# Design review: a minibinder against a dual OB-containing domain-containing protein

The target was a dual OB-containing domain-containing protein, possibly a single domain of it.

Target sequence: MFEKEIIIFANSVKNNKHCVAGKDIVTKEWIRAVSSVNGGALDDNIVIYENKGKFWKVKPLDRILIKFEKKSSLANQPENYLISNSPWETKFKIERNIVSDYLDKPDNLWLYDYNYIDRVNYNNIINNQYKINQSLYLIHVDFIKLYRKGRMNQSPQRRGRFIYNKIEYDLALTDPNFTNLIEENLKDKYLCISLGEEFQGYCYKIIACVI

Starting binder sequence: SLLEAFLERFADASDDDARDEAIDEAFDLLFRLRRNGASPEALEEARELIEYLLRHGLFPDEDV

The predicted pose of the binder on its target:
């Protein structure tokens, strides 16, 4: 058992489960907090801290102390750390002007095939044709446009369009603040981009947080 | 220029819906150009269009 102090850059929600990730304040390396060695998402009662007798959900830019059992890497998510049963502890919240110190500068977002800009073939990851060294990026974009894409018999999919390093992306979005963000003119933003778990043969690229 | 063509095409529609439609069409154009193997010049022109529309809208100073 060991502990890490991290800046949270994503607490995204899908199917009432949380994907929480951040960067170690010492090493600035990514840490993805998981509930099982197979990369399980987190329940609502895990992603909280107590302050002044109340429980609060962790938010982007929170500095949180988390105790982990072990590193539990997957081929598609090498930054996975298995959480302990210990409560999470808040330290303080960082200011937005610090975020630039934590930026990644990838040439592209896992772009192995221009025909599939929003996803990576899972079999190519596990057979080592695609080496995933990071499953999370914190990037800067000059602009991002959020929108809803209609789906048959389901609520609209939440999406974002942006250009990063001369490549156009159109990705699903899981930032819980979407309903407020879509009303804004989003300039000069930091994005947490995540390579998700396998779904129907692919790991999808997801906008987990807009800062 | 591609920008001039877009501005002329949307000249009669200057509201937020027209701006959003123009941005969406510019992204769709860039996706199609890349998919069809367009020249680097064509791709750059489409990117510049998107960045212009996101920064300024359909008219100069619309963000002001």
């Amino acid at each position: 058992m060991f502990e890490k102090e991290i800046i949270i850059f994503a607490n995204s929600v899908k199917n009432n489960k949380h994907c929480v990730a951040g960067k170690d304040i010492v090493t600035k390396e990514w840490i993805r907090a998981v509930s099982s060695v197979n990369g399980g998402a987190l329940d609502d009662n895990i992603v909280i801290y107590e302050n002044k007798g109340k429980f609060w959900k962790v938010k982007p830019l929170d500095r949180i102390l988390i105790k982990f059992e072990k590193k539990s890497s997957l081929a598609n998510q090498p930054e996975n750390y298995l959480i302990s049963n210990s409560p999470w502890e808040t330290k303080f919240k960082i200011e937005r002007n610090i975020v630039s110190d934590y930026l990644d500068k990838p040439d592209n977002l896992w772009l192995y095939d221009y025909n599939y800009i929003d996803r990576v073939n899972y079999n190519n990851i596990i057979n080592n044709q695609y080496k995933i060294n990071q499953s999370l990026y914190l990037i800067h974009v000059d602009f991002i446009k959020l929108y809803r894409k209609g789906r048959m018999n389901q609520s609209p999919q939440r999406r974002g369009r942006f250009i990063y390093n001369k490549i156009e992306y159109d990705l699903a979005l899981t930032d819980p603040n979407f309903t407020n963000l879509i009303e804004e003119n989003l300039k000069d933003k930091y994005l947490c981009i995540s390579l998700g778990e396998e779904f129907q043969g692919y790991c999808y690229k997801i906008i987990a947080c807009v800062i | 220029s591609l920008l001039e063509a877009f501005l002329e095409r949307f000249a009669d529609a200057s509201d937020d819906d027209a701006r959003d439609e123009a941005i969406d069409e510019a992204f769709d154009l860039l996706f199609r150009l890349r998919r069809n193997g367009a020249s680097p010049e064509a791709l750059e022109e489409a990117r510049e269009l998107i960045e212009y529309l996101l920064r300024h809208g359909l008219f100069p100073d619309e963000d002001v």

All structures and binding changes described here were predicted by computation, and none was observed experimentally.

## L30H and D63N

L30H with D63N gave a large predicted loss, with no reliable bound structure. The binder's L30, on helix 2, had rested against target E168, while D63 in the tail only grazed target N185. Polar histidine may have fitted the leucine's space poorly, though neither mutation was tested alone.

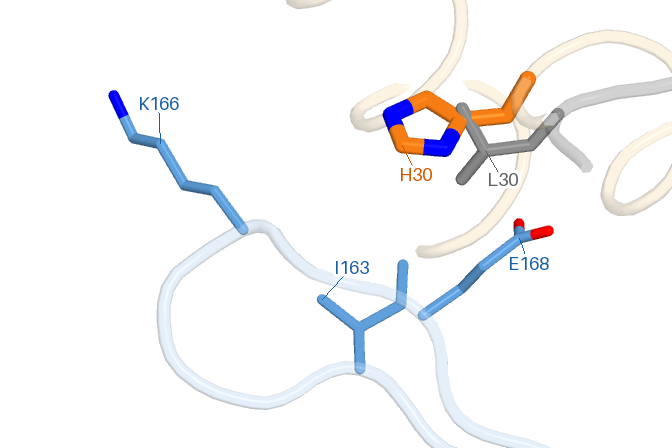
L30H near target I163, K166 and E168, with the old side chain in gray, the new one in orange and target residues in blue. Here and below, any dashes link polar atoms that lie close in one sampled model; the discussion ignores those that don't recur across predictions.

## D20N, R47G and D63Q

This mutant also suffered a large predicted loss and could not be placed convincingly. On helix 3, R47 had lain against target I163 and K166 and hydrogen-bonded to the K166 backbone. Glycine offers no such side chain and tends to weaken helices, making it a likely cause. D20N also removed a negative charge beside target K145.

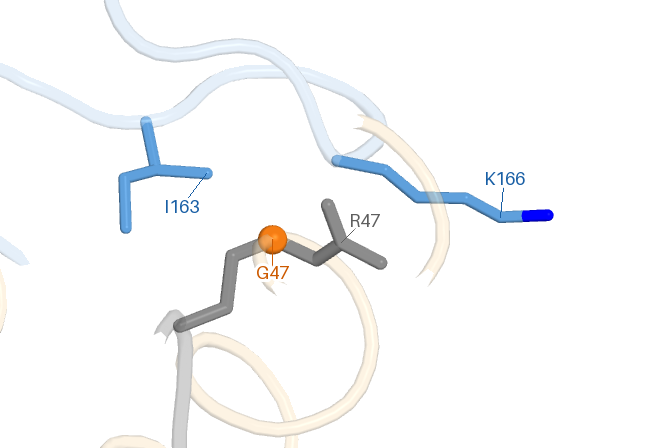
R47G beside target I163 and K166.

## F27N, R34K and E44F

The predicted loss was again large, leaving the binding mode uncertain. F27, on helix 2, had covered target R161, F162, I163 and E168, a surface probably too broad for small, polar asparagine. Lysine might not reproduce R34's bonds to both target E168 and the K166 backbone. E44 had no lasting contact.

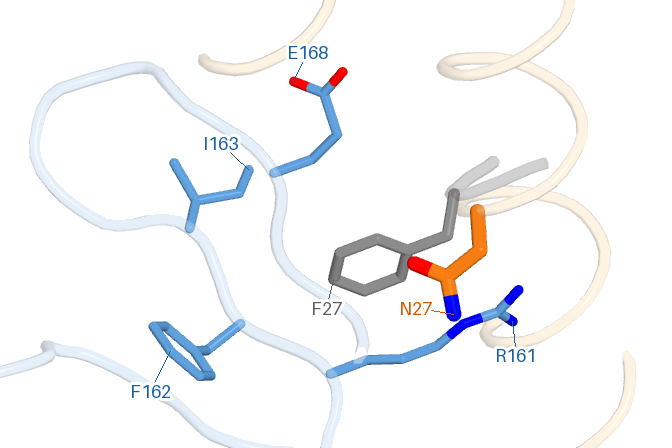
F27N, overlaid on the earlier pose, with target R161, F162, I163 and E168.

## F27W and L54Y

F27W and L54Y brought a large predicted gain, and this mutant became the current lead. W27 kept target R161, F162 and I163, left E168, and reached F143 and K145. On helix 3, Y54 stayed against target F143 and added a backbone hydrogen bond to K187. The binder's F31 and R34 also gained contacts, although D24 lost its salt bridge to target R161. Larger rings plausibly filled this surface better, but the credit belongs to the pair.

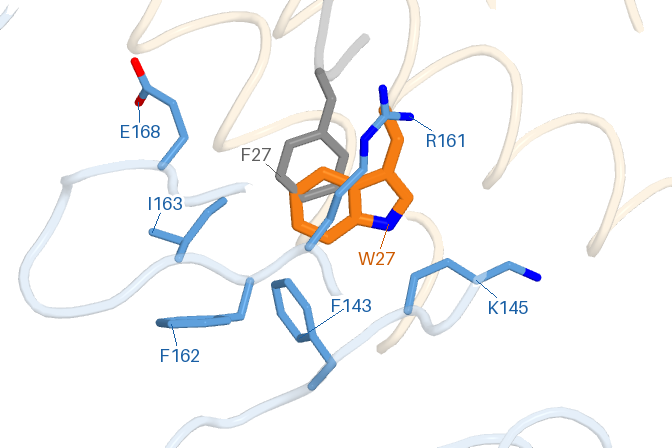
F27W among target F143, K145, R161, F162, I163 and E168.

## L3V, D20S and L58F

Predicted binding was essentially unchanged, so the current lead stayed. Position 3 on helix 1 and position 58 on helix 3 had no lasting target contact before or after, and S20 only brushed target E183 and N185. A new hydrogen bond from Y54 to target N185 brought no net benefit.

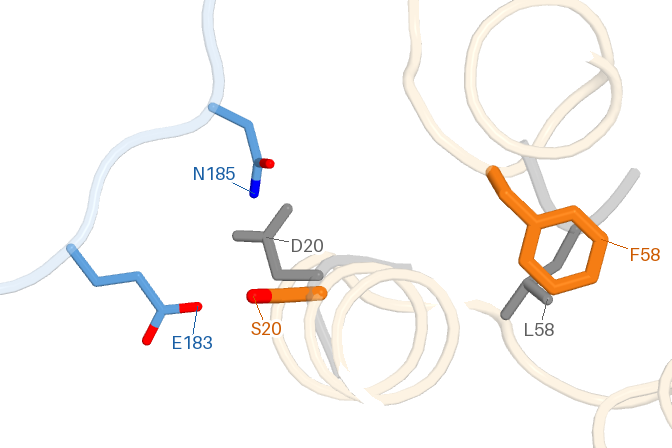
D20S and L58F with target E183 and N185.

## L43K and L58F

This pair produced a large predicted loss and no dependable complex. L43, on helix 3, had made only glancing contact with target Y114 and E168. Since L58F had just been tolerated, lysine was the likelier cause, perhaps because its charge disturbed the binder's own hydrophobic packing.

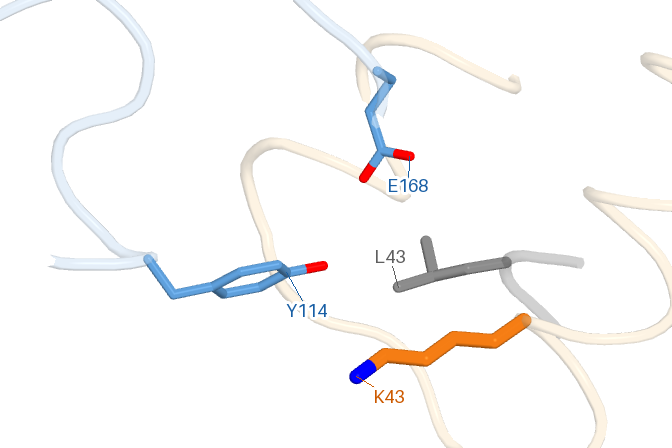
L43K, overlaid on the earlier pose, near target Y114 and E168.

## I50A and E51L

A large predicted loss followed I50A and E51L, and the binder's placement became unclear. Both helix 3 residues had leaned against target F143. Alanine may have left a gap beside that ring, whereas leucine retained nonpolar bulk, but this mutant could not separate their effects.

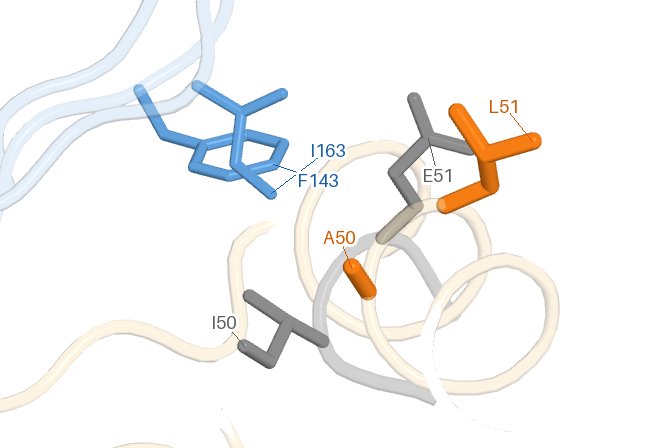
I50A and E51L, overlaid on the earlier pose, with target F143 and I163.

## R19Q and P60D

These mutations made no appreciable predicted difference and were not kept. Q19, on helix 2, removed a positive charge near target K187, while loop position 60 stayed clear of the target. Any relief of repulsion may have been offset as W27 and I50 left target F143 and R47 lost its hydrogen bond to the K166 backbone.

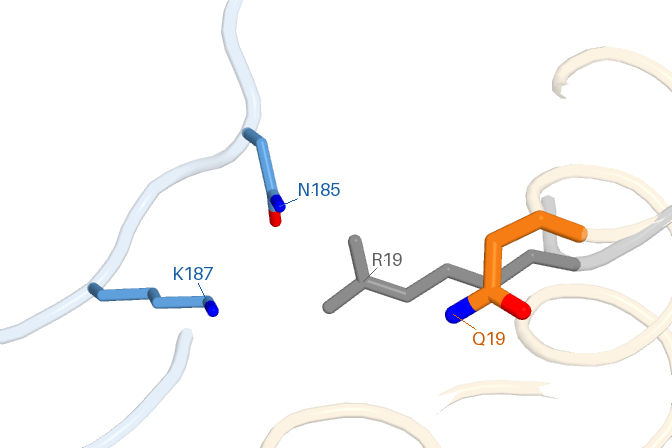
R19Q near target N185 and K187.

## L30F and Y54F

The model predicted a large loss for this mutant and found no trustworthy arrangement. Phenylalanine may have been too bulky for L30's place against target E168. Y54F retained a ring for target F143, and a backbone hydrogen bond like the one to K187 needs no hydroxyl. That pointed tentatively to position 30.

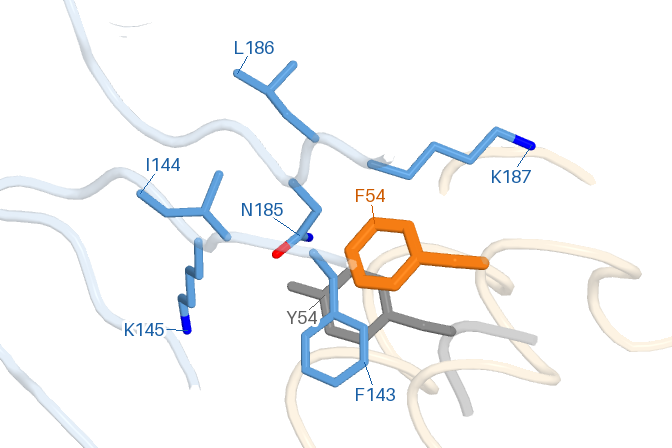
Y54F with target F143, K145, N185 and K187.

## F31Y and R47K

F31Y with R47K led to a large predicted loss, without a credible bound structure. F31, on helix 2, had fitted against target R161, E168, Y169 and D170, where an added hydroxyl might not find room. R47 had bonded to both target E168 and the K166 backbone, which arginine's branched tip probably does better than lysine's single amine. Either mutation could have been responsible.

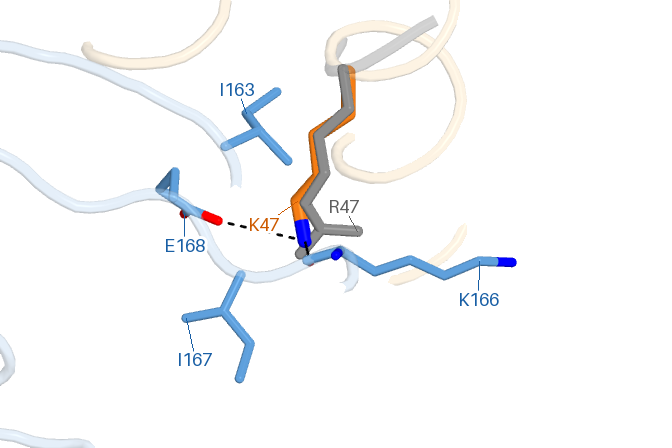
R47K with target I163, K166, I167 and E168.

## G57Y and L58F

The result was a predicted gain, and the mutant replaced the current lead. At the end of helix 3, F58 now met target N185. Y54 hydrogen-bonded to N185 while losing its bond to K187, and W27 and I50 left target F143. Y57 made no lasting contact. Because L58F had not helped in earlier combinations, replacing flexible glycine may have mattered by steadying the helix end.

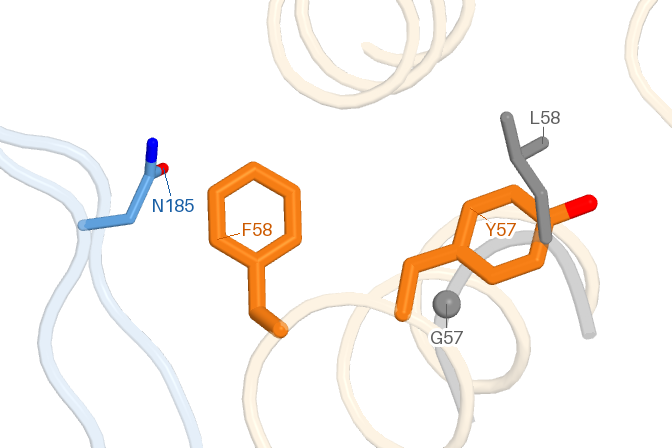
G57Y and L58F near target N185, with the old binder overlaid on the new pose.

## D24T, E44S and E62A

Together these gave a predicted loss. D24, on helix 2, had formed a salt bridge with target K145, which threonine merely brushed. D20 took up that bridge, but R55 lost target D142 and F143, and F59 lost target L186. E44 had only grazed target K166 and E62 had no lasting contact, so the missing charge at 24 was the most direct explanation.

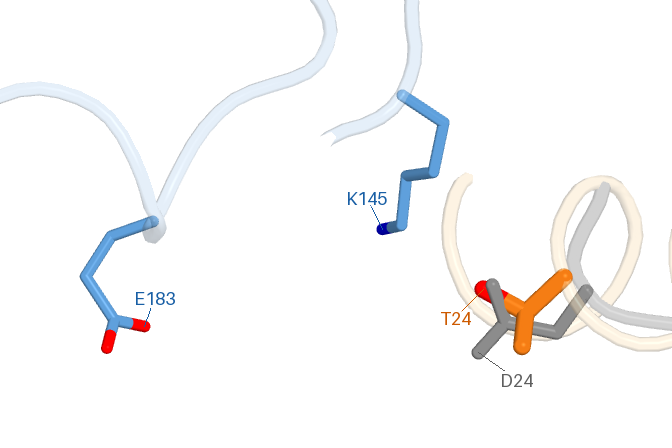
D24T beside target K145 and E183.

## S1G and R32Q

The prediction stayed about level, and neither mutation was carried forward. Neither the binder's first residue nor position 32 on helix 2 engaged the target, before or after.

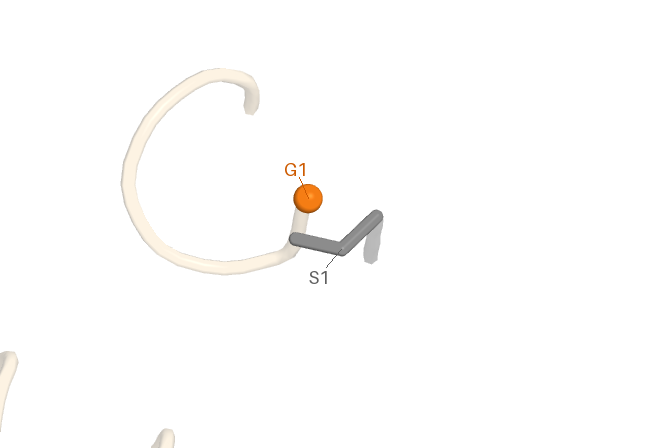
S1G, with no target residue close enough to show.

## A22V, E51L and V64R

This mutant earned a predicted gain and became the current lead. E51 had held a negative charge near target D142, whereas L51 nestled against target F143 and I163. Exchanging repulsion for nonpolar contact plausibly helped, and suggested that I50A had driven the earlier loss with E51L. D20 gained bonds to target K145 and N185, while R55 lost its bridge to D142. V22 on helix 2 and the terminal R64 stayed off the target, though indirect effects remained possible.

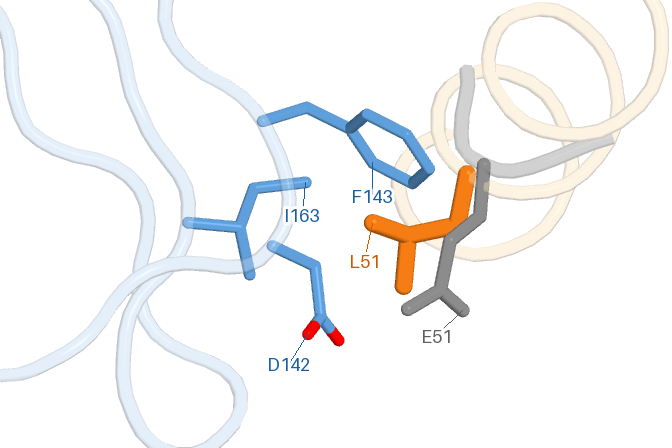
E51L with target D142, F143 and I163.

## R34P, Y57Q and F58S

These three caused a large predicted loss, with no well-defined complex. R34 had hydrogen-bonded to target Y114, rested on I117 and formed a salt bridge with E168. Proline cannot make those bonds and probably distorted helix 2. Serine also removed F58's ring from target F143, N185, L186 and K187, while Y57 had only skimmed N185.

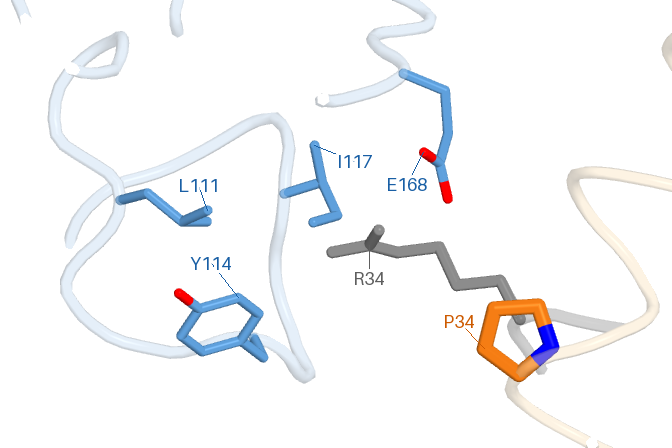
R34P with target L111, Y114, I117 and E168.

## R32Q and N36D

No meaningful change was predicted, and the current lead stood. Both helix 2 positions remained out of contact with the target, consistent with the earlier tolerance of R32Q.

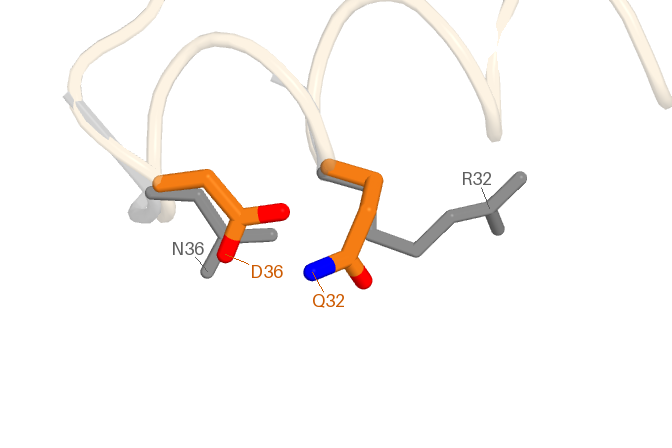
R32Q and N36D, with no target residue close enough to show.

## What the predictions favor

The best design carried A22V, F27W, E51L, Y54Y's parent mutation L54Y, G57Y, L58F and V64R. It showed a large predicted gain over the start and a confidently modelled interface.

Final binder sequence: SLLEAFLERFADASDDDARDEVIDEAWDLLFRLRRNGASPEALEEARELILYLYRHYFFPDEDR

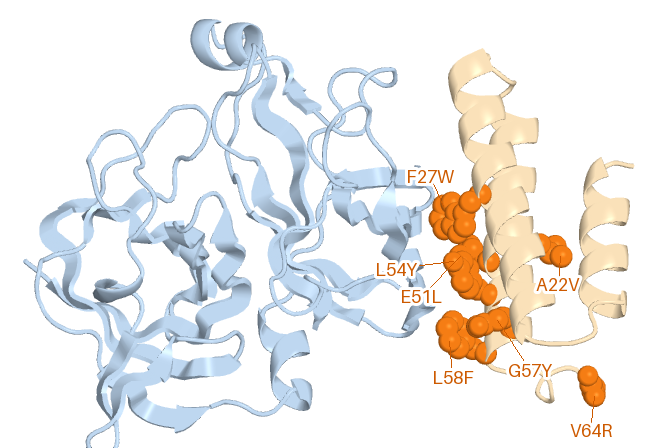
The final complex, with the target in pale blue, the binder in pale orange and side chains that differ from the start as orange spheres.

The predictions favor large, mostly nonpolar side chains over the target's strands. Binder W27 covered target R161, F162 and I163, and F31 covered R161 and E168 to D170. I50 and L51 met target I163, while L51, Y54 and F58 gathered around F143, with the two rings extending to N185.

Around this patch, the predictions favor matched charges: aspartates at binder positions 20 and 24 for target K145 and at 28 for R161, and arginines at 34 and 47 for target E168 and nearby backbone. Leucine appeared to suit binder positions 30 and 43, while 1, 32 and 36 tolerated the changes tried.

The modelled results argue against shrinking binder positions 27 or 50, replacing either anchoring arginine even with lysine, putting glycine or proline into the contacting helices, or placing an acid near target D142. Every mutant combined several mutations, so these preferences remain inferences.